# Designing a minibinder against a DUF3859 protein

The surface this minibinder covers has two parts. One offers exposed strand backbone, flanked by aliphatic and aromatic side chains. The other is a neighbouring patch of strands and loops that mixes aromatic residues with charged ones. Both belong to a DUF3859 domain-containing protein from Rhodobacterales.

Target sequence: MIRAALLATTALALPAAAQETSADLYINHALMAEVSYGLNCAVEIVGSLDAPGTERGRVDVFDTPPELSPLGQVVPALLGLGFGVRARAADGVSISGAIFHVIHPPFDGTGTTEQSWQASYTDKALSTHLYRFDFPYEAMTGTWVMEAVHEGELLYRIPFTVVPPEAYPGARELCDPEGLLSLNALPRHPA

Starting binder, 63 residues: MSEEIKSIIKQAVEFMKENDKEYIIVKIPKEKSKNYDILELYAKELGVEVYDTNSGFYYTFEL

In silico complex, binder last:
């Protein structure tokens, strides 16, 4: 009962067996409220700061607030585009130490299929958890699933379909509605 | 770890002052999000308000 049951629970949590493209959308309404999901545009980088401990050695600076717009579950595979989930805890609920999981198709090279970060929710403010395609190898088409878990309890599961930009209506204008900026968000052959 | 977060906050303040910005948004690398509580604490000590507009990754800084 003790460790065997817990280990079996952990082993059953191997999401690779649940890589089904039809993961059901789920929201735990006892624990979560005001759950929404959608896109977060890549905004113009206006500067950078030194961060030697990062892959690029720098962190980006923006002066335009990110938001989830448009809402939805279909995501174009655009470099710099983000997508994710915005939510709060239900009235009278506070959640600390939750884990936000992003389950995705295998990245070329590494074979990585899941990444995770710590998350918290209060009933007083909305929190947003995103994944952003920072590098071309991350923009993998297929099924992505974002879920948050706290102490073995699922808070939400939001499946997304990442598609080639040419399969997304208006992808070119998505984050530049005026069309004045040349977005390199559309995939191009690397030549 | 905490030293890099403090450095980022100090640089953010300097960036806002040098560029005459009322606010900026700094994208924290995914691997740094674990220091979330320390970021808010240290930013407040520097006289800067921080808003978590995209939990764990994007922070809005104001002077």
């Amino acid at each position: 009962m003790i460790r065997a049951a817990l280990l079996a629970t952990t082993a059953l949590a191997l999401p690779a067996a649940a890589q089904e493209t039809s993961a059901d959308l789920y929201i735990n309404h006892a624990l979560m409220a005001e759950v929404s999901y959608g896109l977060n545009c890549a905004v113009e980088i206006v500067g950078s700061l030194d961060a030697p401990g990062t892959e690029r050695g720098r962190v980006d600076v923006f002066d335009t607030p990110p938001e989830l717009s448009p809402l939805g579950q279909v995501v174009p595979a655009l470099l710099g585009l983000g997508f994710g989930v915005r939510a709060r805890a239900a009235d009278g609920v506070s959640i600390s130490g939750a884990i936000f999981h992003v389950i995705h198709p295998p990245f070329d090279g590494t074979g990585t299929t899941e990444q995770s970060w710590q998350a918290s929710y209060t009933d007083k403010a909305l929190s947003t958890h995103l994944y952003r395609f920072d590098f071309p190898y991350e923009a993998m088409t297929g099924t992505w699933v974002m879920e948050a878990v706290h102490e073995g309890e699922l808070l939400y599961r939001i499946p997304f379909t990442v598609v080639p930009p040419e399969a997304y209506p208006g992808a070119r204008e998505l984050c530049d509605p005026e069309g004045l900026l040349s977005l390199n968000a559309l995939p191009r052959h690397p030549a | 770890m905490s030293e890099e977060i403090k450095s980022i906050i100090k640089q953010a303040v300097e960036f806002m002052k040098e560029n005459d910005k009322e606010y900026i948004i700094v994208k924290i690398p995914k691997e740094k999000s674990k220091n979330y509580d320390i970021l808010e604490l240290y930013a407040k000590e520097l006289g800067v308000e921080v808003y978590d507009t995209n939990s764990g990754f994007y922070y809005t800084f104001e002077l």

Nothing here is measured: every structure is predicted, and every outcome is computed from the predicted interface. Each mutant is made from the baseline, the best design so far, and its replacements are kept only if it outperforms that baseline.

## The paired strand and its surroundings

What happens with K27Y/E31K, in the binder's first strand and second helix? The mutant outperforms the starting design in silico. K27 forms a salt bridge with target D134 but sits near the like charge of target R132. Y27 keeps the backbone pairing with target D60, lies against target F62, R132 and D134, and hydrogen bonds to that aspartate. Meanwhile, K31 forms a salt bridge with target E55, which E31 only grazes. Either replacement may relieve charge repulsion, and both enter the baseline.

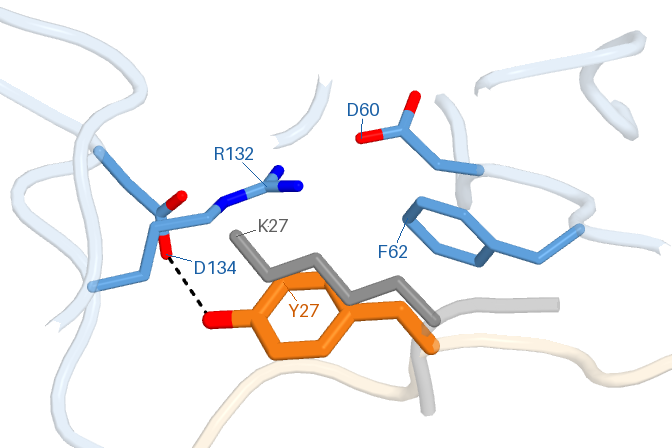
K27Y beside target D60, F62, R132 and D134, with the old side chain in gray, the new one in orange and target residues in blue. Each close-up shows one of several predicted models, with close polar atoms joined by dashes; a bond that most other predictions lack is treated as absent in the text.

How do the loop replacements E22D/S55I fare? They underperform in silico. Binder position 22 has no lasting target contact either way. S55 hydrogen bonds with target W117, T128 and H129, whereas I55 rests against target D134. Binder D52 gains contact with target H129, but Y23 loses its bond to the target D63 backbone. The lost hydrogen bonds may explain the decline.

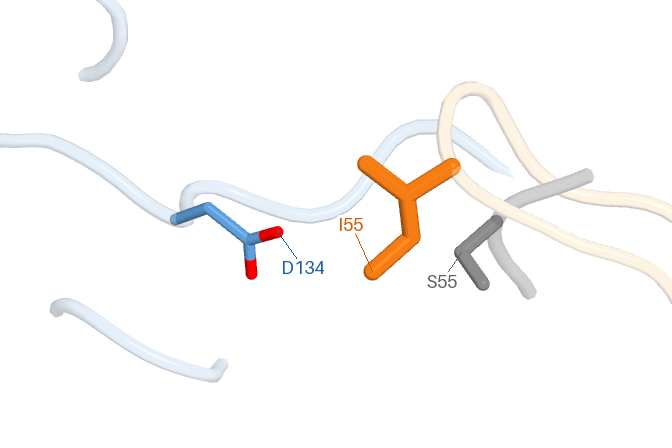
S55I near target D134, with the old binder laid onto the new pose.

What about F15A/N54D, in the first helix and the loop before the third strand? This mutant underperforms by a wide margin, and its position on the target is uncertain. In the baseline, F15 covers target V46, G47 and V61, while N54 pairs backbones with target T128. Shrinking the ring to a methyl group plausibly uncovers a hydrophobic patch, though the new charge may also contribute.

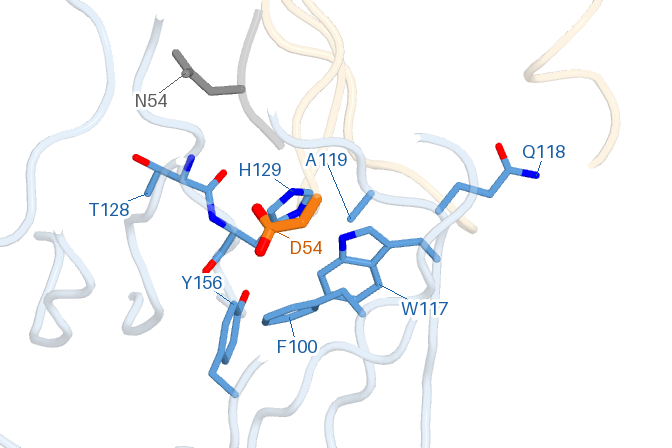
N54D laid onto the earlier pose, near target W117, T128 and H129.

## The loop and the hydrophobic face

What does S55V/G56S do in that same loop? It outperforms the baseline in silico, and the pose shifts. V55 trades serine's hydrogen bonds for packing against target P66, T128 and L130. Where G56 only brushes target H129, S56 sits against target W117 and H129 and bonds to the backbones of target T128 and L130. Binder T53 also reaches target P65. The pair appears to divide nonpolar packing and hydrogen bonding between them, and both are carried forward.

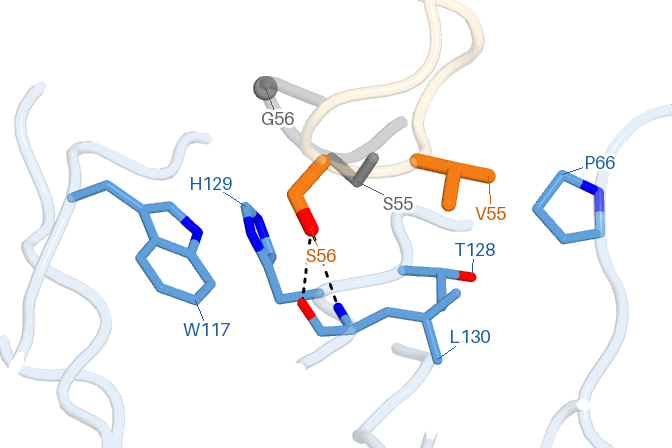
S55V/G56S among target P66, W117, T128, H129 and L130.

How does Q11N/N54H, in the first helix and this loop, compare? In silico, it underperforms. The shorter N11 keeps glutamine's bond to the target D50 backbone but gives up its packing against target L49 and D50. H54 preserves the pairing with target T128 and adds contact with target S127. Contacts elsewhere are both gained and lost, so glutamine's missing reach is only one possible cause.

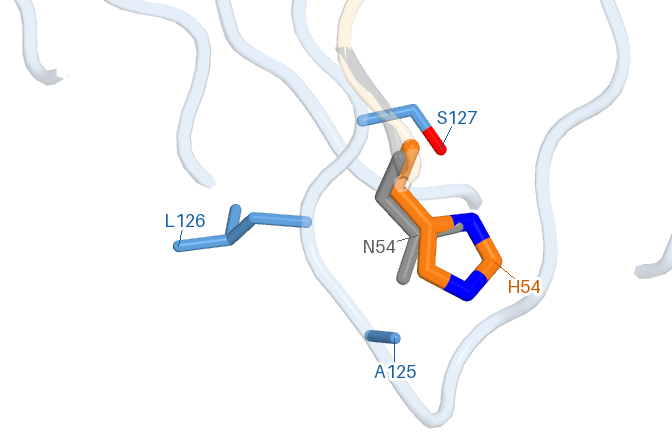
N54H beside target A125, L126 and S127.

Suppose the first strand carries I25G/V26F: what follows? The mutant underperforms heavily. G25 still pairs backbones with target F62 but loses isoleucine's packing against target F62, T64 and P65. F26 adds target V61 to valine's partners, L49 and V59. The pose shifts, and binder Y27 loses its contact with target R132 and its bond to target D134. A flexible glycine beside a bulky ring probably disturbs how the strand sits.

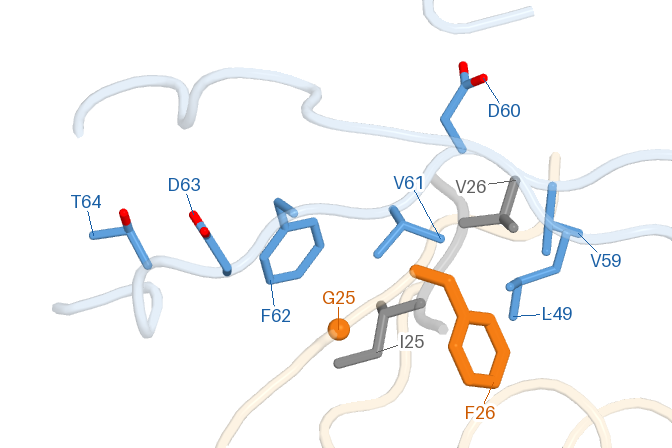
I25G/V26F with target L49 and V59 through T64.

And I8F/V26I, in the first helix and first strand? It roughly matches the baseline in silico and is not kept. I8 only skims the target, whereas F8 settles against target L49, A51 and V59. I26 meets target L49 and V59 just as valine does. This face seems to tolerate some extra hydrophobic bulk without rewarding it.

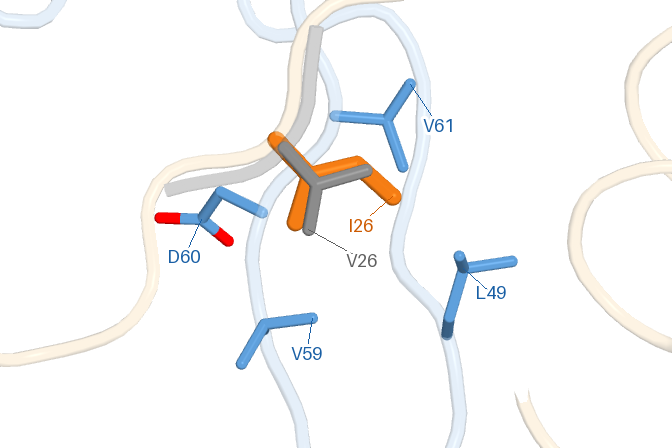
V26I beside target L49, V59, D60 and V61.

What comes of E4P/A12D, both in the first helix? The pair underperforms severely, leaving no reliable model of the complex. In the baseline, E4 lies against target A51 and bonds to the target G53 backbone, while A12 is just within reach of target L49. Proline lacks a backbone NH and may distort the helix, and aspartate would put a charge beside a hydrophobic residue. Either could be responsible.

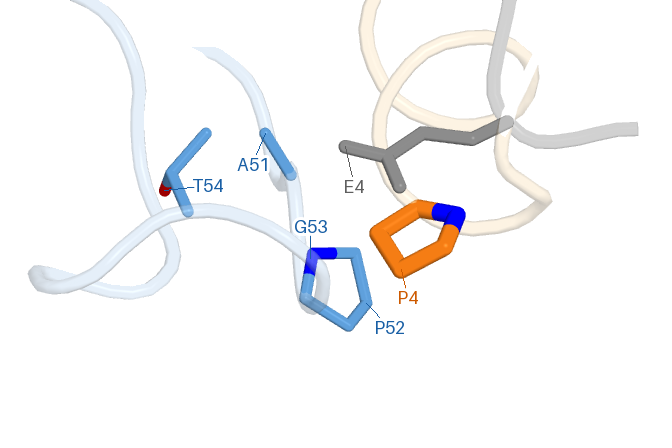
E4P laid onto the earlier pose, beside target A51, P52, G53 and T54.

## Around the third strand

Does the lone loop replacement T53I make a difference? Yes, it underperforms in silico. Threonine and isoleucine both rest against target P65, so the contacts do not explain the result.

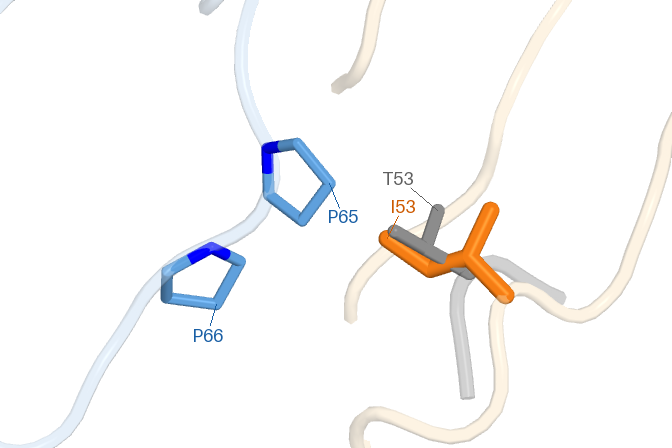
T53I next to target P65 and P66.

What does N54D do by itself? It underperforms the baseline, although the backbone pairing with target T128 survives. The added negative charge may be unwelcome, but no contact shows why. The decline is smaller than with F15A/N54D, which suggests that F15 matters, though the two baselines differ.

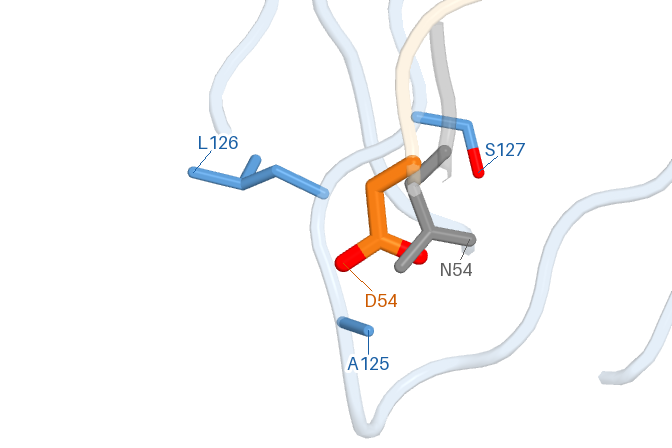
N54D beside target A125, L126 and S127.

Where does S56Q/Y58E, spanning the loop and third strand, leave the design? It underperforms greatly in silico. Q56 retains contact with target W117 but loses serine's packing against target H129 and its bonds to target T128 and L130. E58 scarcely reaches target F62 and P66, which the tyrosine covers. A small loop residue and an aromatic strand residue seem to fit this surface, but their contributions cannot be separated.

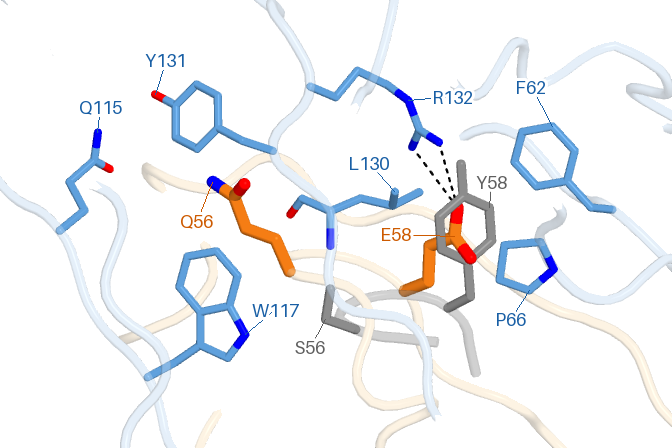
S56Q/Y58E with target F62, P66, W117, L130 and R132.

## The first strand and the helices

How does Q11H/V26R, in the first helix and first strand, turn out? It underperforms by a large margin, with no dependable placement on the target. In the baseline, Q11 contacts target L49 and D50, and V26 nestles against target L49 and V59. Burying arginine among those nonpolar side chains is likely costly, though histidine may share the blame.

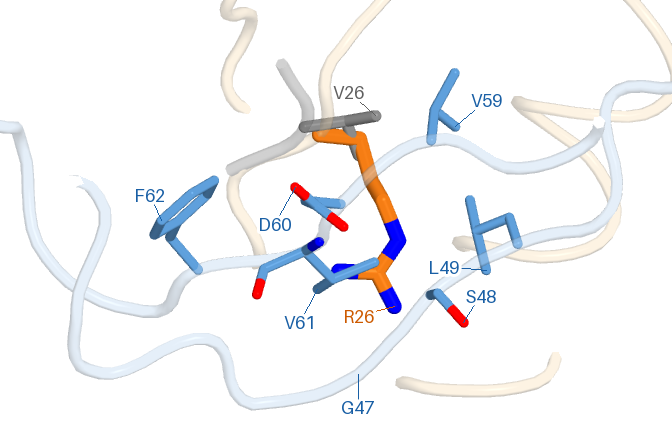
V26R laid onto the earlier pose, near target L49, V59 and V61.

What of I24R/V55K, in the first strand and the loop before the third? In silico, this mutant also underperforms sharply, and its pose is unresolved. I24 ordinarily touches target V61, and V55 meets target P66, T128 and L130. Both replacements bring long, charged side chains to largely nonpolar sites, which probably cannot compensate for the water those charges shed.

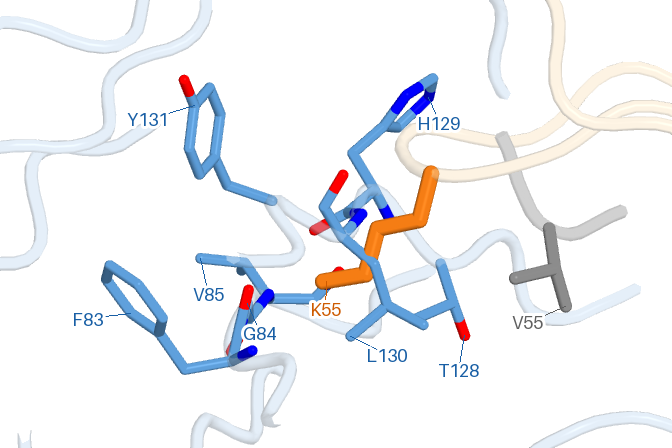
V55K laid onto the earlier pose, near target T128, H129, L130 and Y131.

What is the effect of K32L, in the second helix? It outperforms the baseline in silico and is adopted. K32 lies against target G53, while L32 makes only glancing contact with target T54. The new packing appears elsewhere: binder E4 reaches target P52, and binder I8 reaches target A51. The benefit may therefore be indirect, through the seating of the first helix.

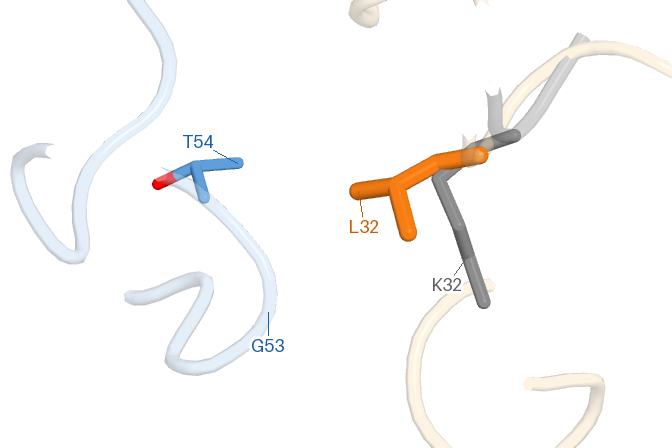
K32L beside target G53 and T54.

How does S2V/K31E, with one replacement in each of these helices, perform? It underperforms in silico. Binder position 2 makes no persistent target contact either way. K31 now rests against target F135, which E31 hardly reaches. Binder P29 also loses target D134, and binder T53 loses target P65. The contacts point toward position 31 without isolating it.

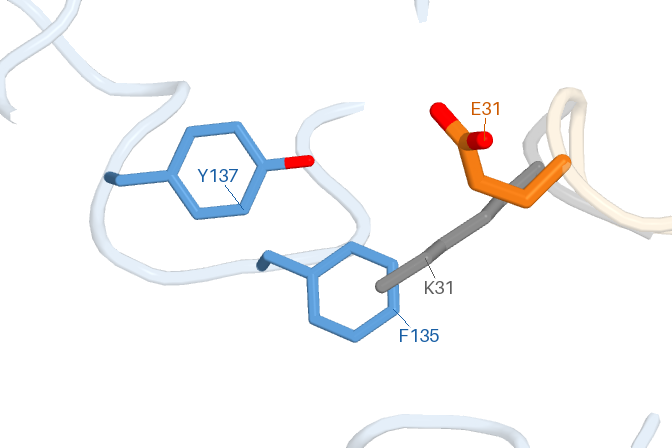
K31E near target F135 and Y137.

And if the helices instead carry E4L/K31E? This combination underperforms too. L4 keeps contact with target A51 but loses target P52 and the bond to the target G53 backbone. E31 leaves target F135 and merely brushes target T54 and E55, while binder I8 and P29 shed some packing. Both mutants that restore glutamate at position 31 decline, consistent with a preference for lysine, though each has a second replacement.

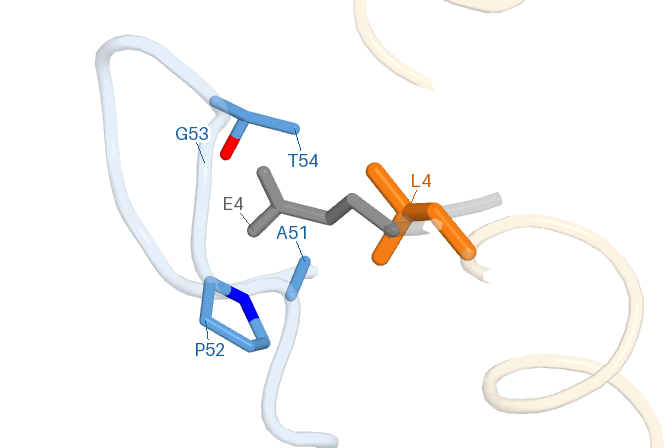
E4L beside target A51, P52, G53 and T54.

## The whole interface

The best design carries K27Y/E31K/K32L/S55V/G56S. It far outperforms the start in silico, and its interface is predicted with confidence.

Final sequence: MSEEIKSIIKQAVEFMKENDKEYIIVYIPKKLSKNYDILELYAKELGVEVYDTNVSFYYTFEL

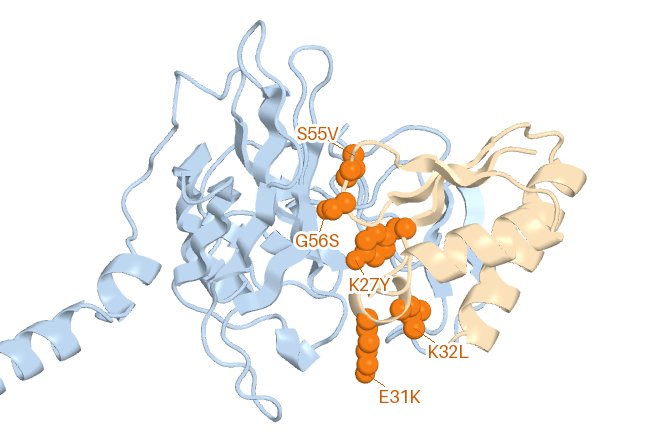
The final complex, with the target in pale blue, the binder in pale orange and side chains that differ from the start as orange spheres.

So what does this target want? The predictions favor a binder strand that pairs with target F62 and D60 through I25 and Y27. Around it, the binder's hydrophobic I8, F15, I24 and V26 cover target L49, A51, V59 and V61, while its polar E4 and Q11 bond to target backbone.

In the second helix, the favored design has K30 forming salt bridges with target D134 and E138, lysine at 31 and leucine at 32. Further along, it keeps T53 and N54, sets nonpolar V55 beside small, hydrogen-bonding S56, and lays aromatic F57 and Y58 against target W117 and F62, respectively.

The predictions disfavor T53I and N54D individually. Evidence from paired replacements also argues against stripping the side chain at binder position 15 or 25, placing proline at 4, returning to glutamate at 31, or introducing charge at 12, 24, 26, 55 or 58.